# Minibinder design against an Acetobacteraceae oxidoreductase molybdopterin-binding domain-containing protein

Target sequence: MRRVTRRLRGVVPALALLLLGFAARADMAPHAAAAPPSAIIIIGDGGKTVSLGAEDFAKLARVRVEVSFATEHGPRHAVFEGPLLWTLLGESGVIDLAKPRGTVGRVVIVTGWDGYRVALALGEIAPQFEGKQVIVAERKDGQALEAGHFRLVVPGDKMGGRSLRDVARITVNEGQESPP

Starting binder sequence: SKEKIKEYIKEVEKNLKLYQNNPEYLAAVLYERLKGMVGAITAKEADEAVPLAIEEIKAILKKLKEAYKKAQ

All structures and outcomes below were predicted by computation rather than measured, and real binding may differ.

## Trial 1: V12T and A53I

Together, V12T and A53I were predicted to improve binding, and both entered the working design. In binder helix 3, Ala53 had only grazed the target, whereas Ile53 packed against target Val12 and Leu15. In helix 1, Thr12 kept valine's contact with target Leu20. The larger isoleucine plausibly covered the target's hydrophobic helix better, although neither change was tested alone.

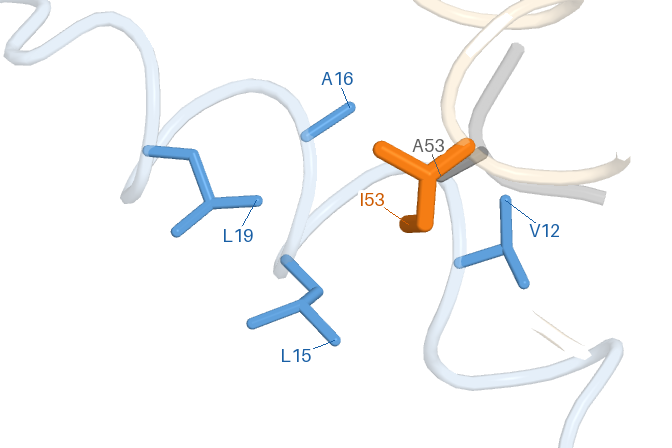
A53I is shown with the old side chain in gray, the new one in orange, and target Val12, Leu15, Ala16 and Leu19 in blue. In every panel, a dashed line is a polar contact in that particular model; the text goes by what most predictions agree on, which may be fewer bonds.

## Trial 2: Y8W, E24H and Y25I

The combination of Y8W, E24H and Y25I was predicted to impair binding severely and was discarded. No reliable complex emerged. Previously, binder Tyr8 had contacted target Phe22, while Glu24 and Tyr25 in helix 2 had made backbone hydrogen bonds with target Trp113. Glu24 had also formed a salt bridge with target Arg169. Replacing both neighbors may have disturbed this anchor.

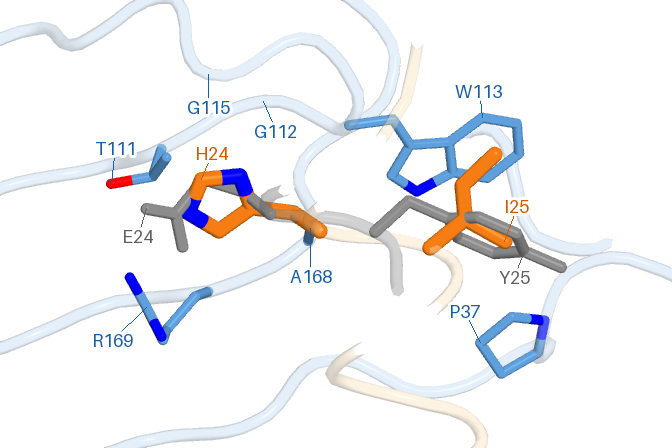
E24H and Y25I are shown near target Pro37, Thr111, Trp113 and Arg169.

## Trial 3: N15K and A49L

Binding was predicted to improve with N15K and A49L, which were carried forward. In binder helix 1, Lys15 retained asparagine's contact with target Leu20 and added a hydrogen bond to the backbone of target Leu19. In helix 3, Leu49 rested against target Leu8, which alanine had scarcely reached. Either longer side chain could have helped, even though binder helix 2 lost some packing.

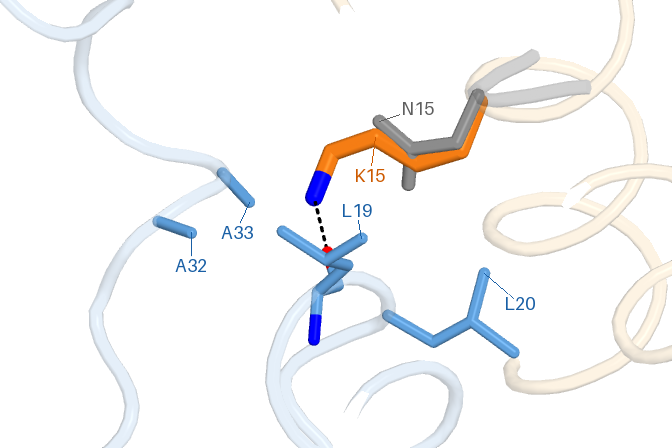
N15K is shown beside target Leu19 and Leu20.

## Trial 4: P23A and L30Y

P23A with L30Y was predicted to impair binding greatly, so neither was kept. The variant could not be placed with confidence. In binder helix 2, Pro23 had lain at the edge of target Trp113 and Asp114, and Leu30 had contacted target Leu15. Tyrosine may have been too bulky, or proline may have helped start the helix.

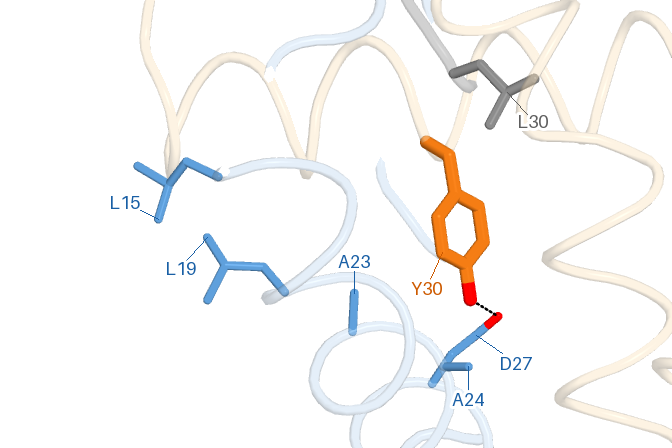
L30Y is shown with target Leu15 and Leu19.

## Trial 5: R33L and A40S

R33L and A40S left predicted binding essentially unchanged and were not adopted. Where binder Arg33 had made only glancing contact, Leu33 in helix 2 packed against target Leu15 and Leu19. Binder loop residue 40 kept its backbone hydrogen bond to target Arg7. The better hydrophobic match may have been offset as binder Val29 lost contact with target Pro37.

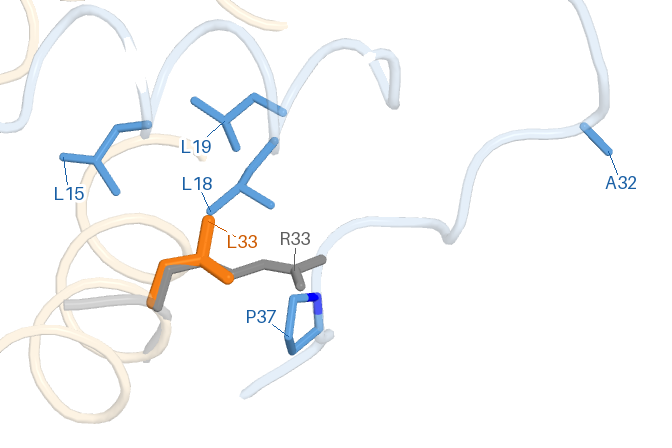
R33L is shown among target Leu15, Leu18 and Leu19.

## Trial 6: N21E and E24I

N21E and E24I were predicted to have little effect on binding, and the working design stood. Binder position 21 remained marginal to target Asp114. Binder Ile24 exchanged glutamate's salt bridge for packing against target Ala168 and Arg169, while preserving the backbone bond to target Trp113. A negative charge at position 24 therefore appeared dispensable.

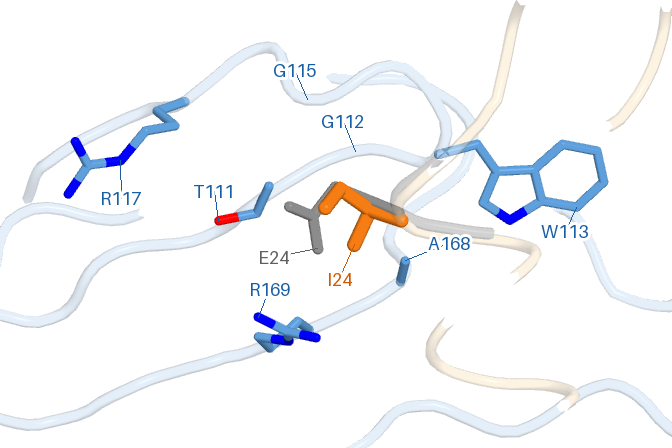
E24I is shown with target Thr111, Trp113, Ala168 and Arg169.

## Trial 7: L26N and E48D

Introducing L26N and E48D was predicted to impair binding sharply, and the pair was dropped. No dependable binding arrangement was found. Binder Leu26 had only brushed target Leu19, as binder Glu48 had target Val4 and Thr5, so the contacts did not explain the loss. Asparagine and aspartate favor helices less than the residues they replaced and might have destabilized the binder.

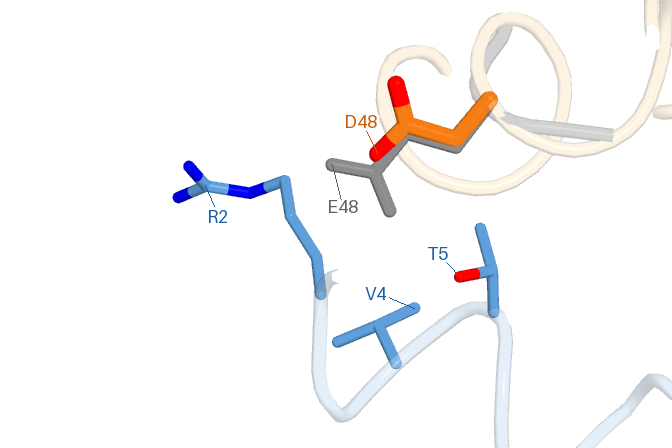
E48D is shown near target Val4 and Thr5, with the variant overlaid on the earlier design's pose.

## Trial 8: K15L and N22M

K15L plus N22M was predicted to impair binding and was rejected. Binder Leu15 contacted target Leu20 and Pro36 but lacked lysine's hydrogen bond to target Leu19. Binder loop residue 22 moved from target Trp113 to Ala168. The binder also shifted, and its Glu24 lost both packing and backbone bonding with target Trp113. These losses probably outweighed the new contacts.

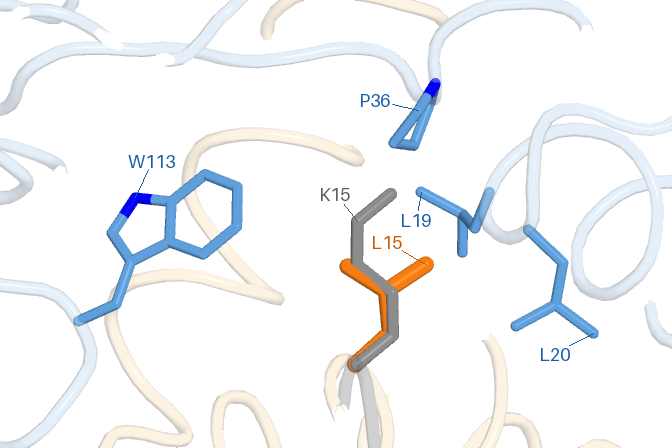
K15L is shown near target Leu19, Leu20 and Pro36, with the old binder overlaid on the new pose.

## Trial 9: N21E, A28N and G36K

Predicted binding stayed about level with N21E, A28N and G36K, and none was retained. Unlike the small alanine, Asn28 in binder helix 2 packed against target Ile41 and hydrogen-bonded to target Arg169 and the Ala168 backbone. Binder positions 21 and 36 made little or no contact. Losses elsewhere, including the bond from binder Tyr31 to the target Thr49 backbone, may have cancelled the gain.

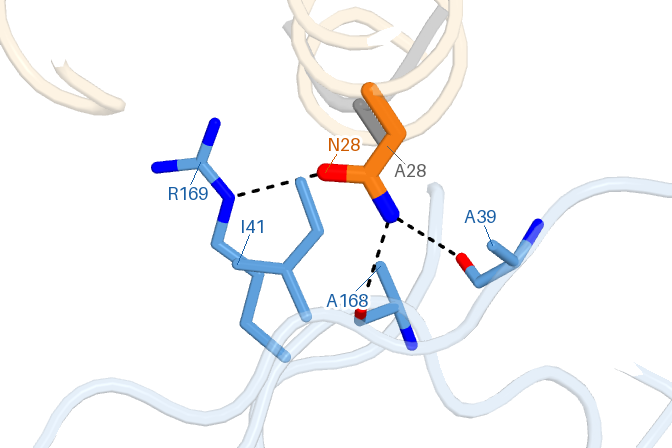
A28N is shown with target Ala39, Ile41, Ala168 and Arg169.

## Trial 10: Y25E, L26M and A28T

Y25E, L26M and A28T were jointly predicted to impair binding severely and were set aside. The modelled complex was too uncertain to interpret. Binder Tyr25 had packed against target Pro36, Pro37 and Trp113, whereas binder Leu26 and Ala28 had hardly engaged the target. Trading an aromatic ring for a charge beside this nonpolar patch was a likely, though unisolated, cause.

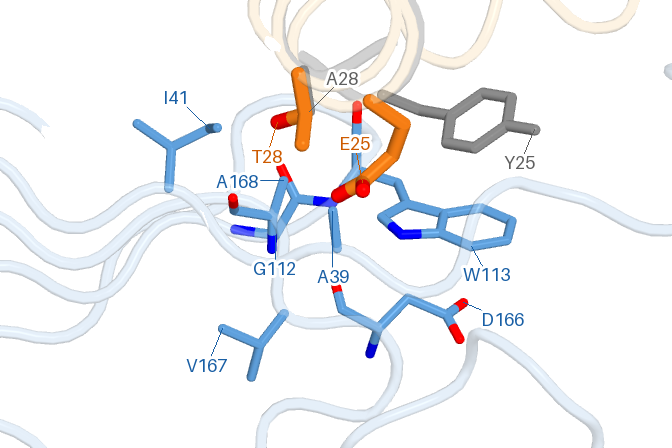
Y25E and A28T are shown near target Ile41, Trp113 and Ala168, with the variant overlaid on the earlier design's pose.

## Trial 11: E24A and A43L

E24A and A43L were predicted to leave binding much the same and were not kept. Binder Ala24 lost the salt bridge to target Arg169 but still bonded to the target Trp113 backbone, again suggesting that the main chain mattered most here. In helix 3, Leu43 reached target Ile41 as well as Ile43, while some packing from helix 2 disappeared.

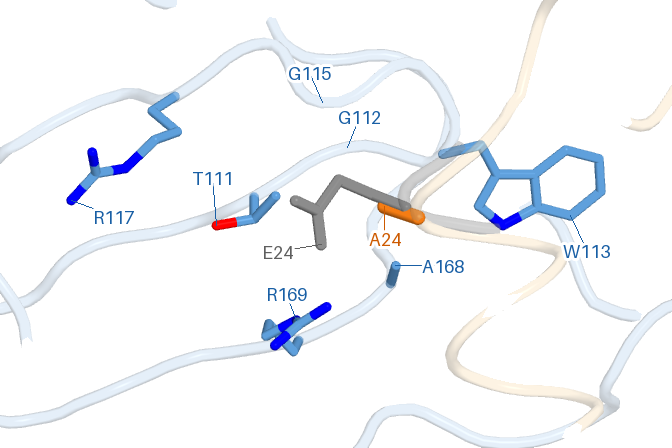
E24A is shown beside target Thr111, Trp113 and Arg169.

## Trial 12: E24I, A28N and R33L

Combining E24I, A28N and R33L was predicted to improve binding, and all three joined the working design. Binder Ile24 again replaced the salt bridge with packing, and binder Leu33 engaged target Leu15 and Leu19. Binder Asn28 repeated its trial 9 contacts and also bonded to the target Ala39 backbone. Each change had appeared in a neutral trial with other partners, so small gains may have added up, or those partners may have masked a benefit.

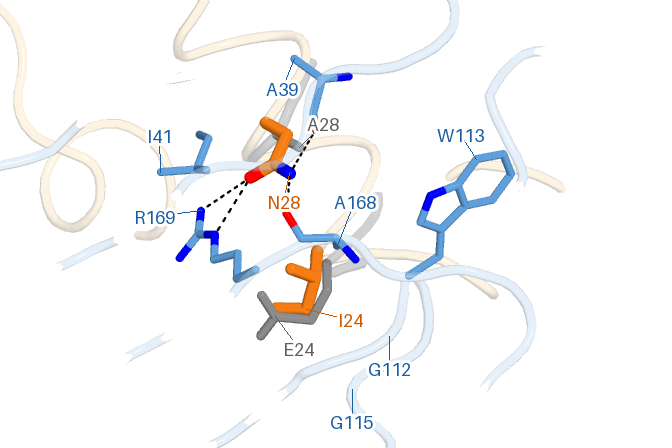
E24I and A28N are shown with target Ala39, Ile41, Trp113, Ala168 and Arg169.

## Trial 13: Y19M, N22K and E56F

The changes Y19M, N22K and E56F were predicted to impair binding and went no further. Each kept its target partners: Leu19 for binder Met19, Trp113 for binder Lys22, and Val12, Pro13 and Ala16 for binder Phe56. These contacts offered no clear explanation, although elsewhere binder Leu33 lost its hold on target Leu15 and Leu19.

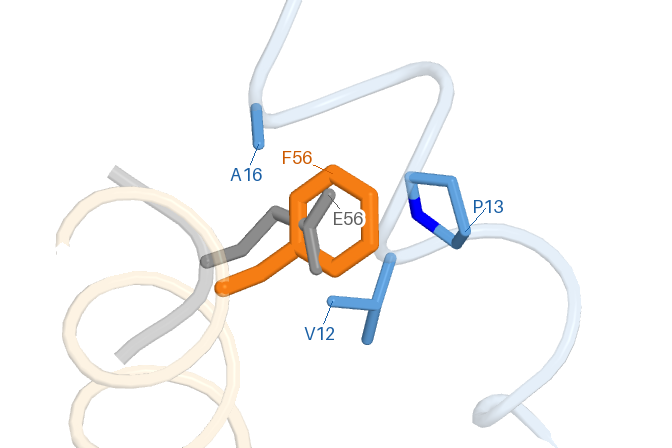
E56F is shown beside target Val12, Pro13 and Ala16.

## Trial 14: I24M and L30I

With I24M and L30I, binding was predicted to hold steady, and the working design was unchanged. Binder Met24 kept the backbone bond to target Trp113 but no longer packed against target Thr111 or Ala168. Binder Ile30 met target Leu15 more fully than leucine had. The gains and losses apparently balanced.

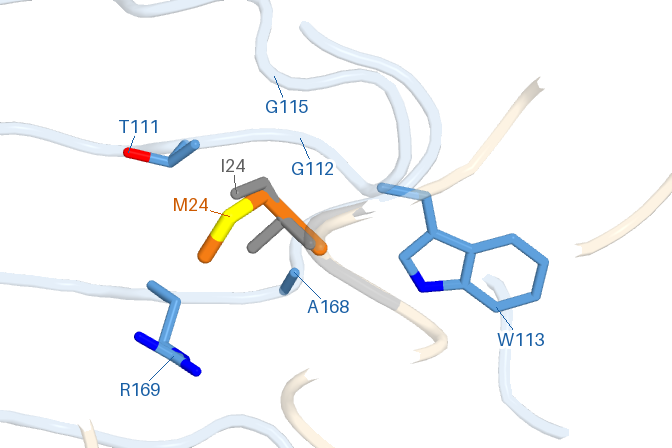
I24M is shown with target Thr111, Trp113, Ala168 and Arg169.

## Trial 15: I41M, D47Q and L64I

I41M, D47Q and L64I were predicted to impair binding greatly and were discarded. The variant yielded no trustworthy complex. In binder helix 3, Asp47 had formed a salt bridge with target Arg169, and Leu64 had contacted target Phe22. Binder Ile41, in a loop, had been peripheral. Neutral glutamine could not preserve the salt bridge, which may have mattered, but the other changes could also have contributed.

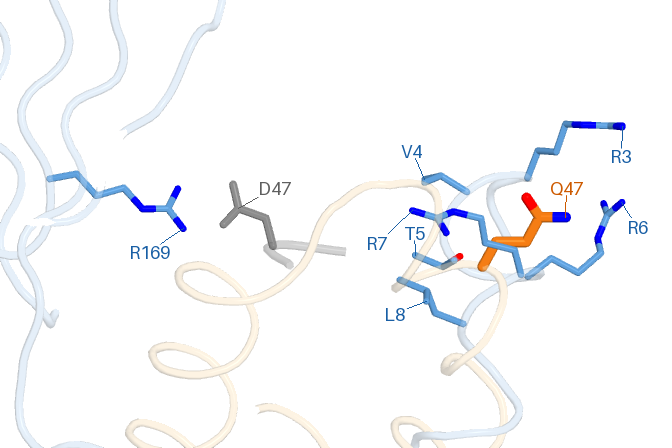
D47Q is shown near target Arg7 and Arg169, with the variant overlaid on the earlier design's pose.

## Final design

The best design came from trial 12 and carried V12T, N15K, E24I, A28N, R33L, A49L and A53I. Together these changes were predicted to improve binding greatly over the start, and the interface was modelled with confidence.

Final binder sequence: SKEKIKEYIKETEKKLKLYQNNPIYLANVLYELLKGMVGAITAKEADELVPLIIEEIKAILKKLKEAYKKAQ

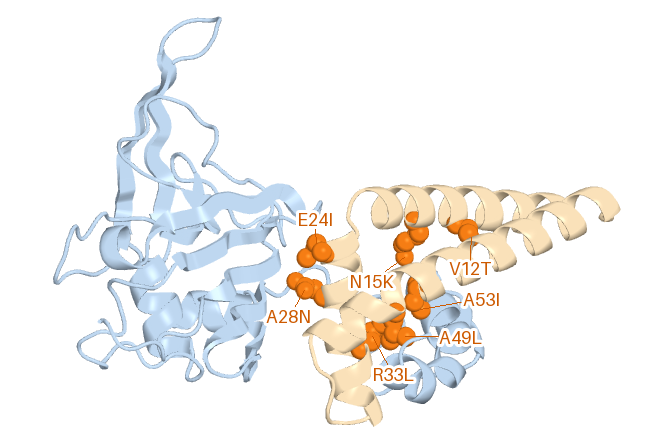
The final complex is shown with the target in pale blue, the binder in pale orange, and side chains that differ from the start as orange spheres.

## What the predictions favored

The predictions favored nonpolar coverage of the target's hydrophobic helix: binder Leu49 on target Leu8, Ile53 on target Val12 and Leu15, Leu33 on target Leu15 and Leu19, and Leu64 on target Phe22. Polar groups fitted where they had specific partners, as binder Lys15 did with the target Leu19 backbone and binder Glu45 and Asp47 did with target Arg7 and Arg169, respectively.

Around target Trp113, the favored arrangement had backbone hydrogen bonds from binder positions 24 and 25, an aromatic side chain at 25, and a hydrogen-bonding asparagine at 28. Position 24 was permissive, accepting glutamate, alanine, isoleucine or methionine.

The predictions argued most consistently against replacing binder Tyr25. They also suggested avoiding a bulky aromatic at binder position 30, substitution of Leu26, and loss of Lys15 or Asp47. Each caution remained an inference, because every trial combined several changes.